# Mutational analysis of a minibinder against a Micromonospora anti-sigma factor antagonist

The target is an anti-sigma factor antagonist from Micromonospora, possibly a single domain of the full protein. The site is a largely helical surface with short adjoining loops, where nonpolar side chains are interspersed with arginines.

Target sequence: MREREERFHVETSVSDDAVCVRAVGVVDIATVAAFRAALWAAPARPELRVDLSGVRVLSAAGVRTLVAARLWVRAQGGELVLVDPPPVVERVLRATGLRRVMPVVAGAAPERLLAAV

The starting binder has 67 residues, forming two helices joined by a loop: SLPARLRRELEEFKRWMEEFFRRRKAAGEDDEDDEIFNSPGFVSWFLKDLERDVEEMIKEAEERAKQ

Every structure and binding outcome described here is computationally predicted, and none is measured. Each variant is compared with its parent, the best design up to that point.

## The loop and its flanking helices

Following R24Y, F37Y and D49W, the binder is predicted to bind about as strongly as before. At the end of helix 1, Y24 loses the arginine's hydrogen bond to the backbone of target A95. In the loop, Y37 keeps target A95 and T96 but leaves V92. In helix 2, W49 still lies against target R64 but cannot form the aspartate's salt bridge. These contacts appear dispensable, unless the mutations offset one another. The parent is retained.

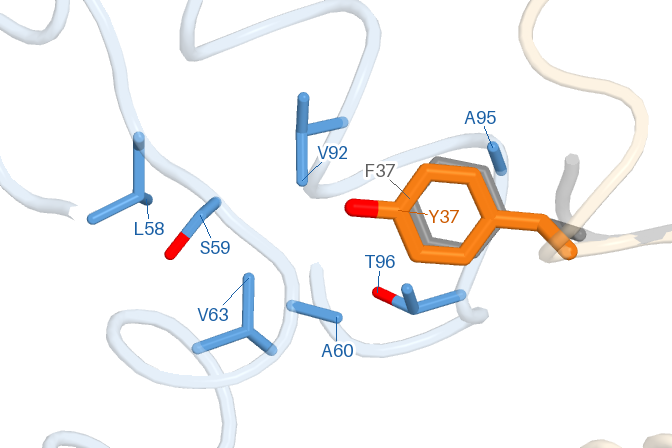
F37Y near target A60, V92, A95 and T96, with the old side chain in gray, the new one in orange and target residues in blue. Here and below, any dashes link polar atoms that lie close in one sampled model; the description keeps to bonds found in a majority of the models.

The variant with R24Y alone is a roughly equivalent binder in the predictions. The tyrosine exchanges the hydrogen bond to target A95 for packing against target R100. Position 24 thus seems not to require that bond, and the mutation is not kept.

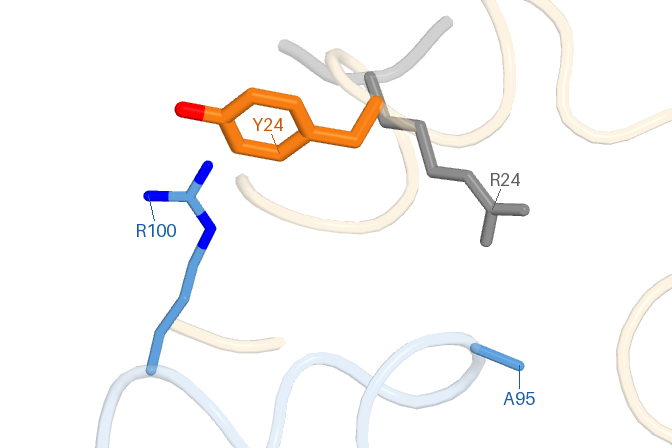
R24Y with target A95 and R100.

Under E9Y, F21H and L50D, predicted binding is far worse, and the variant cannot be placed reliably on the target. In the parent, E9 forms a salt bridge with target R74, F21 touches target T96, and L50 lies against target R64, V67, A68 and L71. Burying an aspartate in that mostly nonpolar patch would plausibly be costly, but the three effects cannot be separated. All three mutations are discarded.

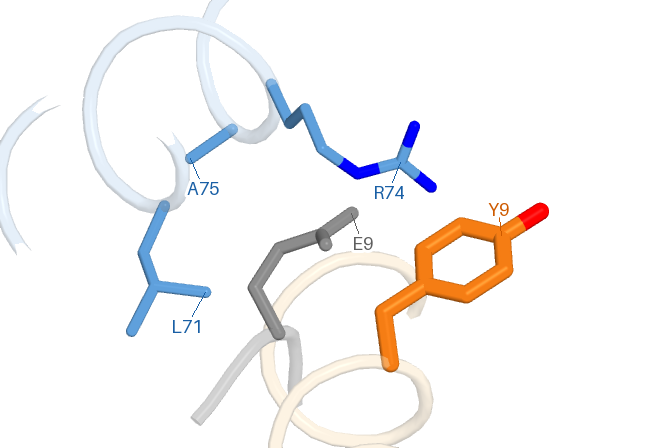
E9Y near target L71, R74 and A75, with the variant superimposed on the parent's pose.

With I36E in place, the target is predicted to be engaged better than by the parent. The isoleucine in the loop has no persistent target contact, whereas the glutamate rests on target A60 and hydrogen-bonds to its backbone. A carboxylate is well suited to accepting a bond from an exposed backbone amide, and this new anchor probably explains the gain, even though binder R24 releases target A95. This variant becomes the parent.

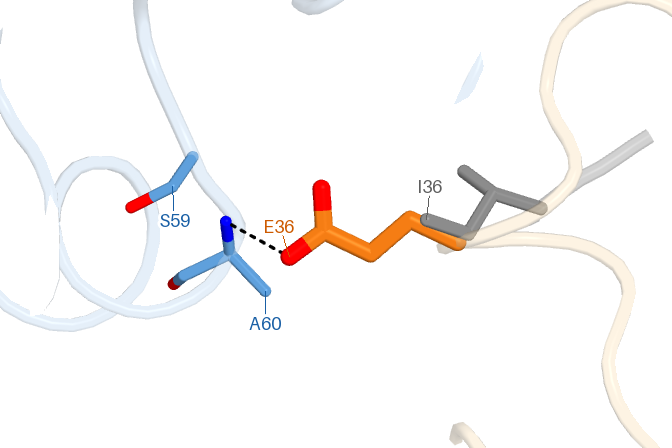
I36E with target S59 and A60.

Following F21I, modelled binding is weaker. The phenylalanine in helix 1 reaches target T96, while the shorter, branched isoleucine only grazes A95. Binder R24 regains its bond to target A95, but binder E36 loses its bond to target A60. The ring may both supply packing and help position the neighboring loop, and F21 stays.

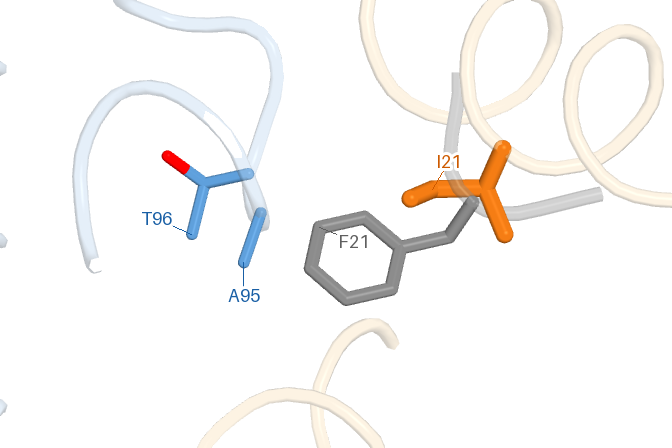
F21I with target A95 and T96.

The L6K and E9R variant is predicted to be a far weaker binder, with no dependable bound arrangement. In the parent, L6, near the start of helix 1, sits against target L71, W72 and A75, and E9 pairs with target R74. The mutations would bring one positive charge to a nonpolar patch and another next to an arginine. Either could be responsible, and neither is kept.

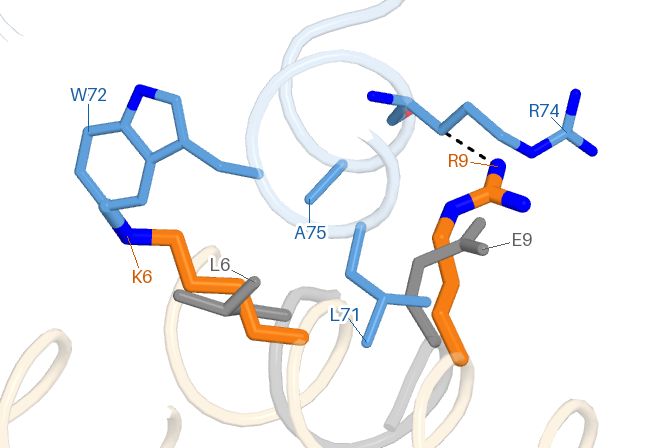
L6K and E9R with target L71, W72, R74 and A75.

Under F37L, computed binding is worse. The loop phenylalanine spans target A60, V92, A95 and T96, but leucine reaches only A95 and T96, and the bond from binder E36 to target A60 also disappears. Since tyrosine was tolerated in an earlier combination, the pocket probably favors the size and flat shape of an aromatic ring. The parent keeps F37.

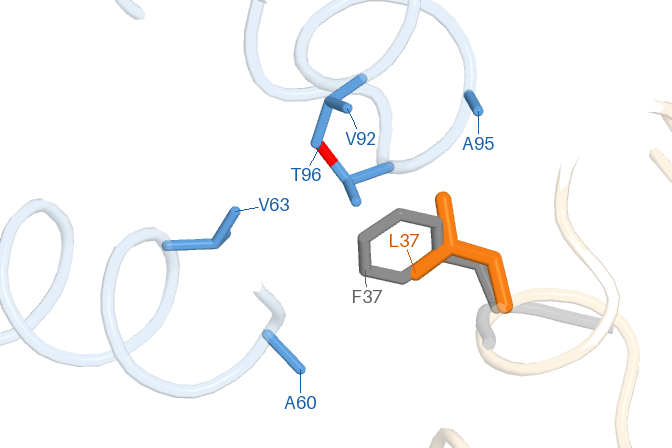
F37L with target A60, V63, V92, A95 and T96.

## Contacts along both helices

With L10F, R24Y and D53R in place, the target is expected to be engaged about as well as by the parent. F10 touches target L71 as the leucine did, and Y24 makes no lasting contact. In helix 2, R53 replaces a salt bridge to target R64 with a positive charge close to both target R36 and R64. Binder E60 also comes to rest on target W72. The contacts do not clearly explain why the charge reversal is tolerated. The parent is unchanged.

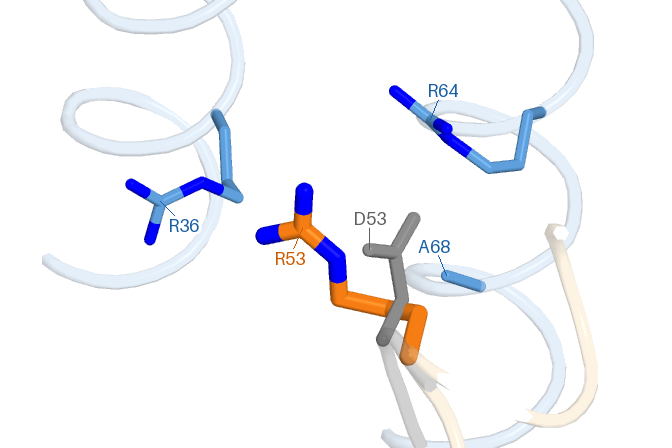
D53R with target R36, R64 and A68.

Following W16Y, D34L and M57L, the binder is predicted to bind more strongly. In helix 1, Y16 preserves the tryptophan's packing against target G97 and V101 and adds a hydrogen bond to the G97 backbone. In the loop, D34 only brushed target A95, whereas L34 settles against target R91 and V92. In helix 2, L57 keeps target W40 but gives up the methionine's contacts with A68 and W72.

Elsewhere, binder D31 pairs with target R91, binder F20 and R24 engage target A95, and binder L50 leaves target L71. The new backbone bond and nonpolar loop contact are plausible contributors, although neither is tested alone. All three mutations are carried forward.

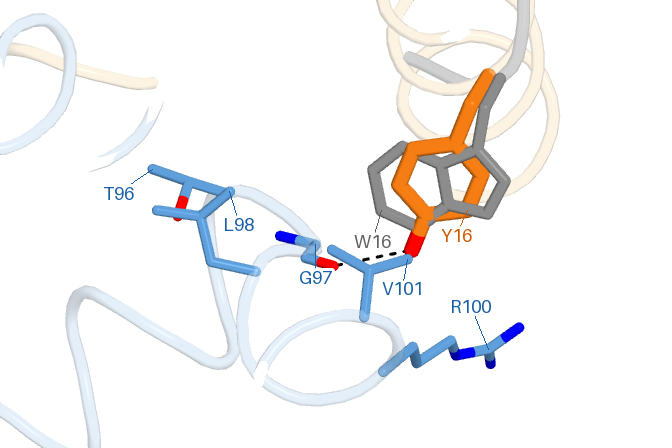
W16Y with target T96, G97, L98, R100 and V101.

The F20A and E36A variant, set against this new parent, is a weaker binder in the models. Neither alanine holds on to the target. Helix 1 loses the ring that covers target A95, T96, G97 and R100, and the loop loses its bond to target A60. Binder F21 and F37 also slip from target T96 and V63, respectively. The result fits the earlier benefit of E36 but leaves the share due to F20 open. Both alanines are discarded.

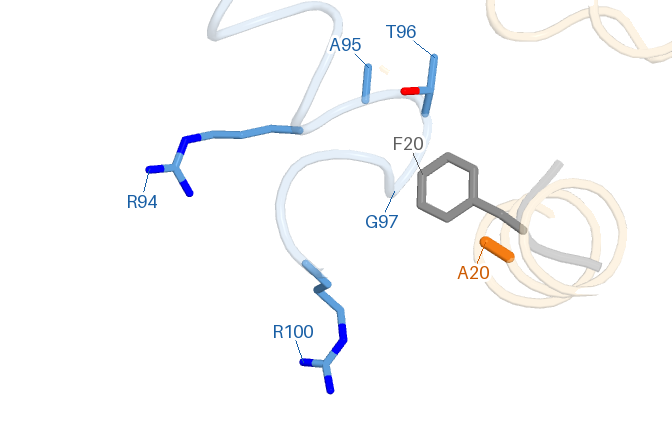
F20A with target A95, T96, G97 and R100.

Under L6K, E9D and F46Y, predicted binding is far worse. K6 retains target A75 but loses L71 and W72. The shorter D9 still pairs with target R74, without the glutamate's packing on L71 and A75. In helix 2, Y46 keeps target V63 and R64 and adds V67. Binder L2 and R5 also lose packing, suggesting that the start of helix 1 lifts away. L6K has now appeared in two severe losses, though always alongside a mutation of E9. The parent is retained.

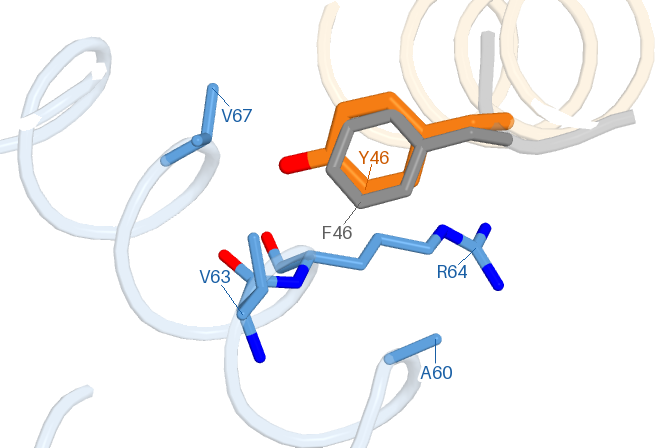
F46Y with target A60, V63, R64 and V67.

With Y16L, D49V and R64W in place, the target is predicted to be engaged less well than by the parent. L16 loses both packing and hydrogen bonding at target G97 and only skims V101. V49 touches target R64 without a salt bridge, and the binder's own position 64 makes no stable contact as either residue. Because an earlier variant lost the same salt bridge without evident cost, Y16L is the likelier cause, though this is an inference. None is kept.

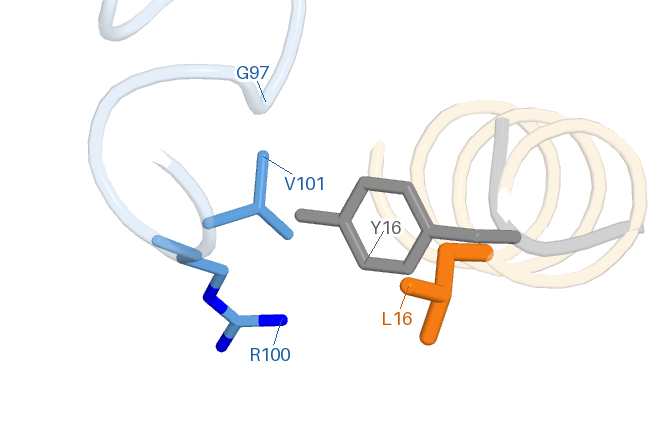
Y16L with target G97, R100 and V101.

## The end of helix 2 and other interface edges

Following E56R and E60M, computed binding is stronger. Neither glutamate in helix 2 is in steady contact with the target, but both replacements lie against target W40. Methionine's flexible nonpolar chain and arginine's long chain and flat charged group each suit an indole ring, which may outweigh the proximity of binder R56 to target R36. Binder E36, F42 and L50 also gain contacts with target S59, A60 and L71, respectively. The two mutations enter the parent together, with their separate contributions unresolved.

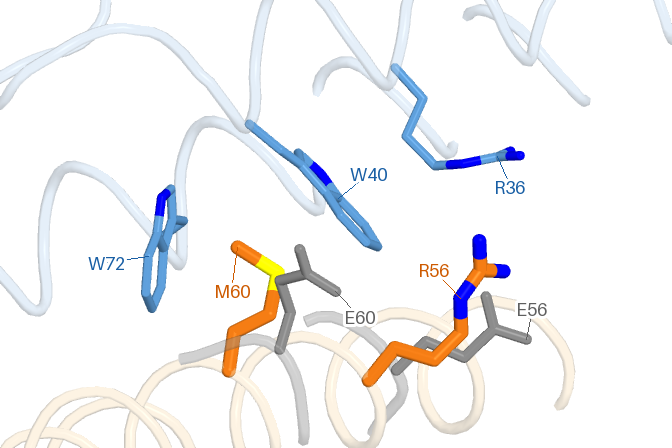
E56R and E60M with target R36, W40 and W72.

The L2V and F37Y variant is predicted to be about equivalent to the parent. At the tip of helix 1, V2 keeps target W72 but no longer reaches A75 or Q76. Y37 leaves target V63 while keeping A60, V92 and T96, and it hydrogen-bonds to the A60 backbone as binder E36 loses its hold there. One bond may simply substitute for the other. The parent remains as it was.

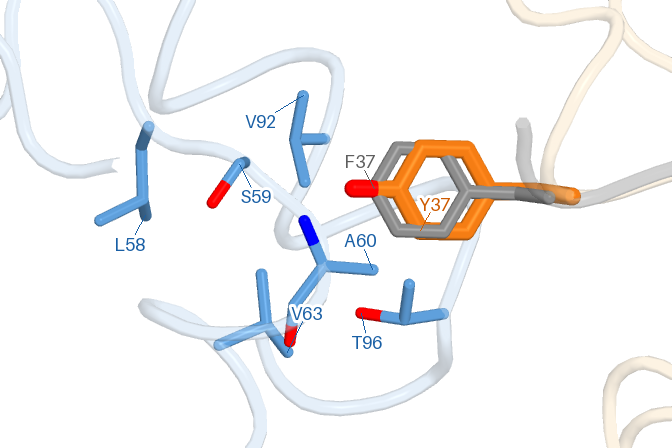
F37Y with target S59, A60, V63, V92 and T96.

Under F13A and D30Y, modelled binding is essentially unaffected. In helix 1, the ring against target V67 and L98 gives way to an alanine touching target L71, while loop position 30 stays out of contact. Binder F20 and L50 lose target R100 and L71, respectively. The contacts do not explain why so much packing can be spared. Neither mutation is adopted.

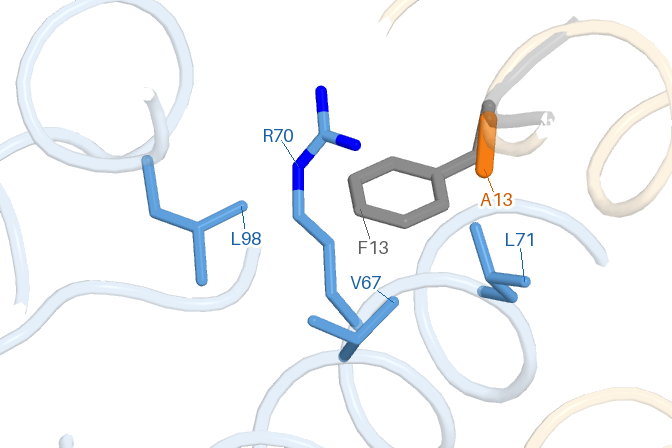
F13A with target V67, R70, L71 and L98.

With E32G in place, the target is predicted to be engaged about as well as by the parent. This loop position has no lasting target contact as glutamate or glycine, so its charge and side chain appear to matter little. E32 is retained.

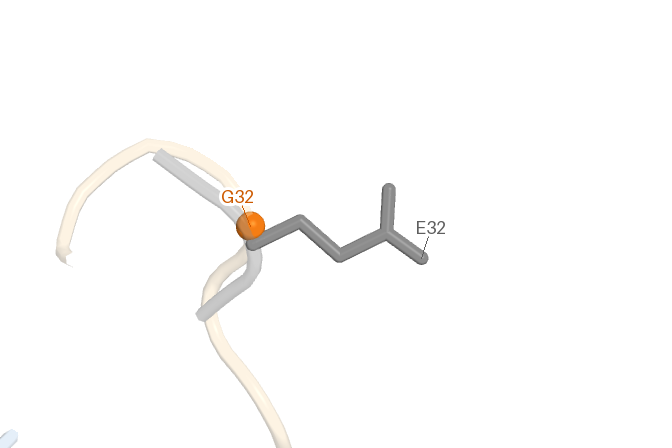
E32G, with no target residue near enough to be drawn.

Following F20Q, R56K and L57F, the binder is predicted to bind far more weakly. Q20 hydrogen-bonds to target R100 but gives up the ring's broad contact from target A95 to R100. K56 no longer holds target W40, and the bulkier F57 keeps target W40 and W72 but loses A68. Binder F21, D53 and R64 also lose packing. Loosening at both the T96 and W40 patches of the target could account for the large drop, which cannot be assigned to one mutation. All three are discarded.

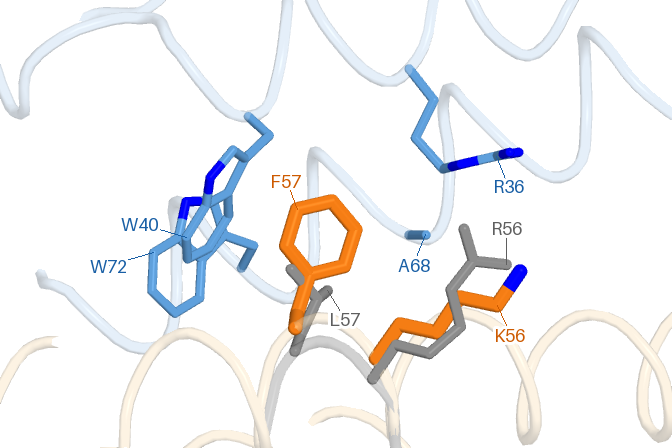
L57F and R56K with target R36, W40, A68 and W72.

The L2V, D30Y and D49G variant is a roughly equivalent binder in the predictions. V2 again keeps only target W72, and Y30 remains out of contact. G49 scarcely meets target R64, and binder D53 loses its salt bridge to that arginine. Binder W45 gains packing on target A60 and R64 and a backbone hydrogen bond to R64, which may compensate. The parent is retained.

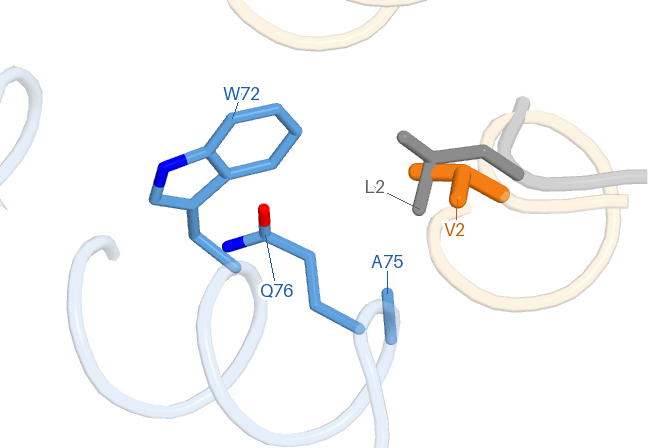
L2V with target W72, A75 and Q76.

## What the predictions favor at this site

The best design carries W16Y, D34L, I36E, E56R, M57L and E60M. It is predicted to bind far better than the starting design, and its interface is modelled with confidence.

Final sequence: SLPARLRRELEEFKRYMEEFFRRRKAAGEDDEDLEEFNSPGFVSWFLKDLERDVERLIKMAEERAKQ

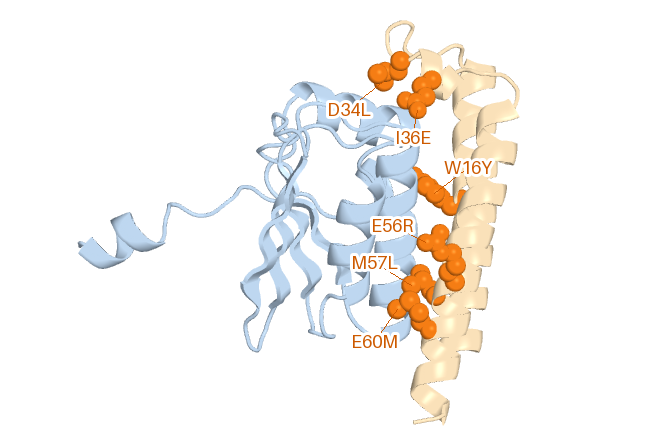
The final complex, with the target in pale blue, the binder in pale orange and side chains that differ from the start as orange spheres.

The predictions favor nonpolar coverage of the target's helices, supplemented by hydrogen bonds to its backbone. Single mutations give the clearest evidence: glutamate at binder position 36 to reach target A60, phenylalanine over isoleucine at 21 against target T96, and phenylalanine over leucine at 37, where tyrosine also appears acceptable.

Combined mutations support, less directly, binder Y16 at target G97, F20 across target A95 to R100, L34 against target R91 and V92, and R56, L57 and M60 around target W40. They also favor keeping binder L6 and L50 on the nonpolar surface around target L71, with E9 facing target R74. Binder positions 2, 10, 13, 24, 30, 32, 49 and 53 appear more permissive for the substitutions tried, so a visible contact need not be an essential one.

The changes to avoid, according to these models, are placing charges at binder positions 6 and 50, replacing the rings at 16, 20, 21 and 37 with nonaromatic side chains, and removing the hydrogen bond to target A60 without a substitute.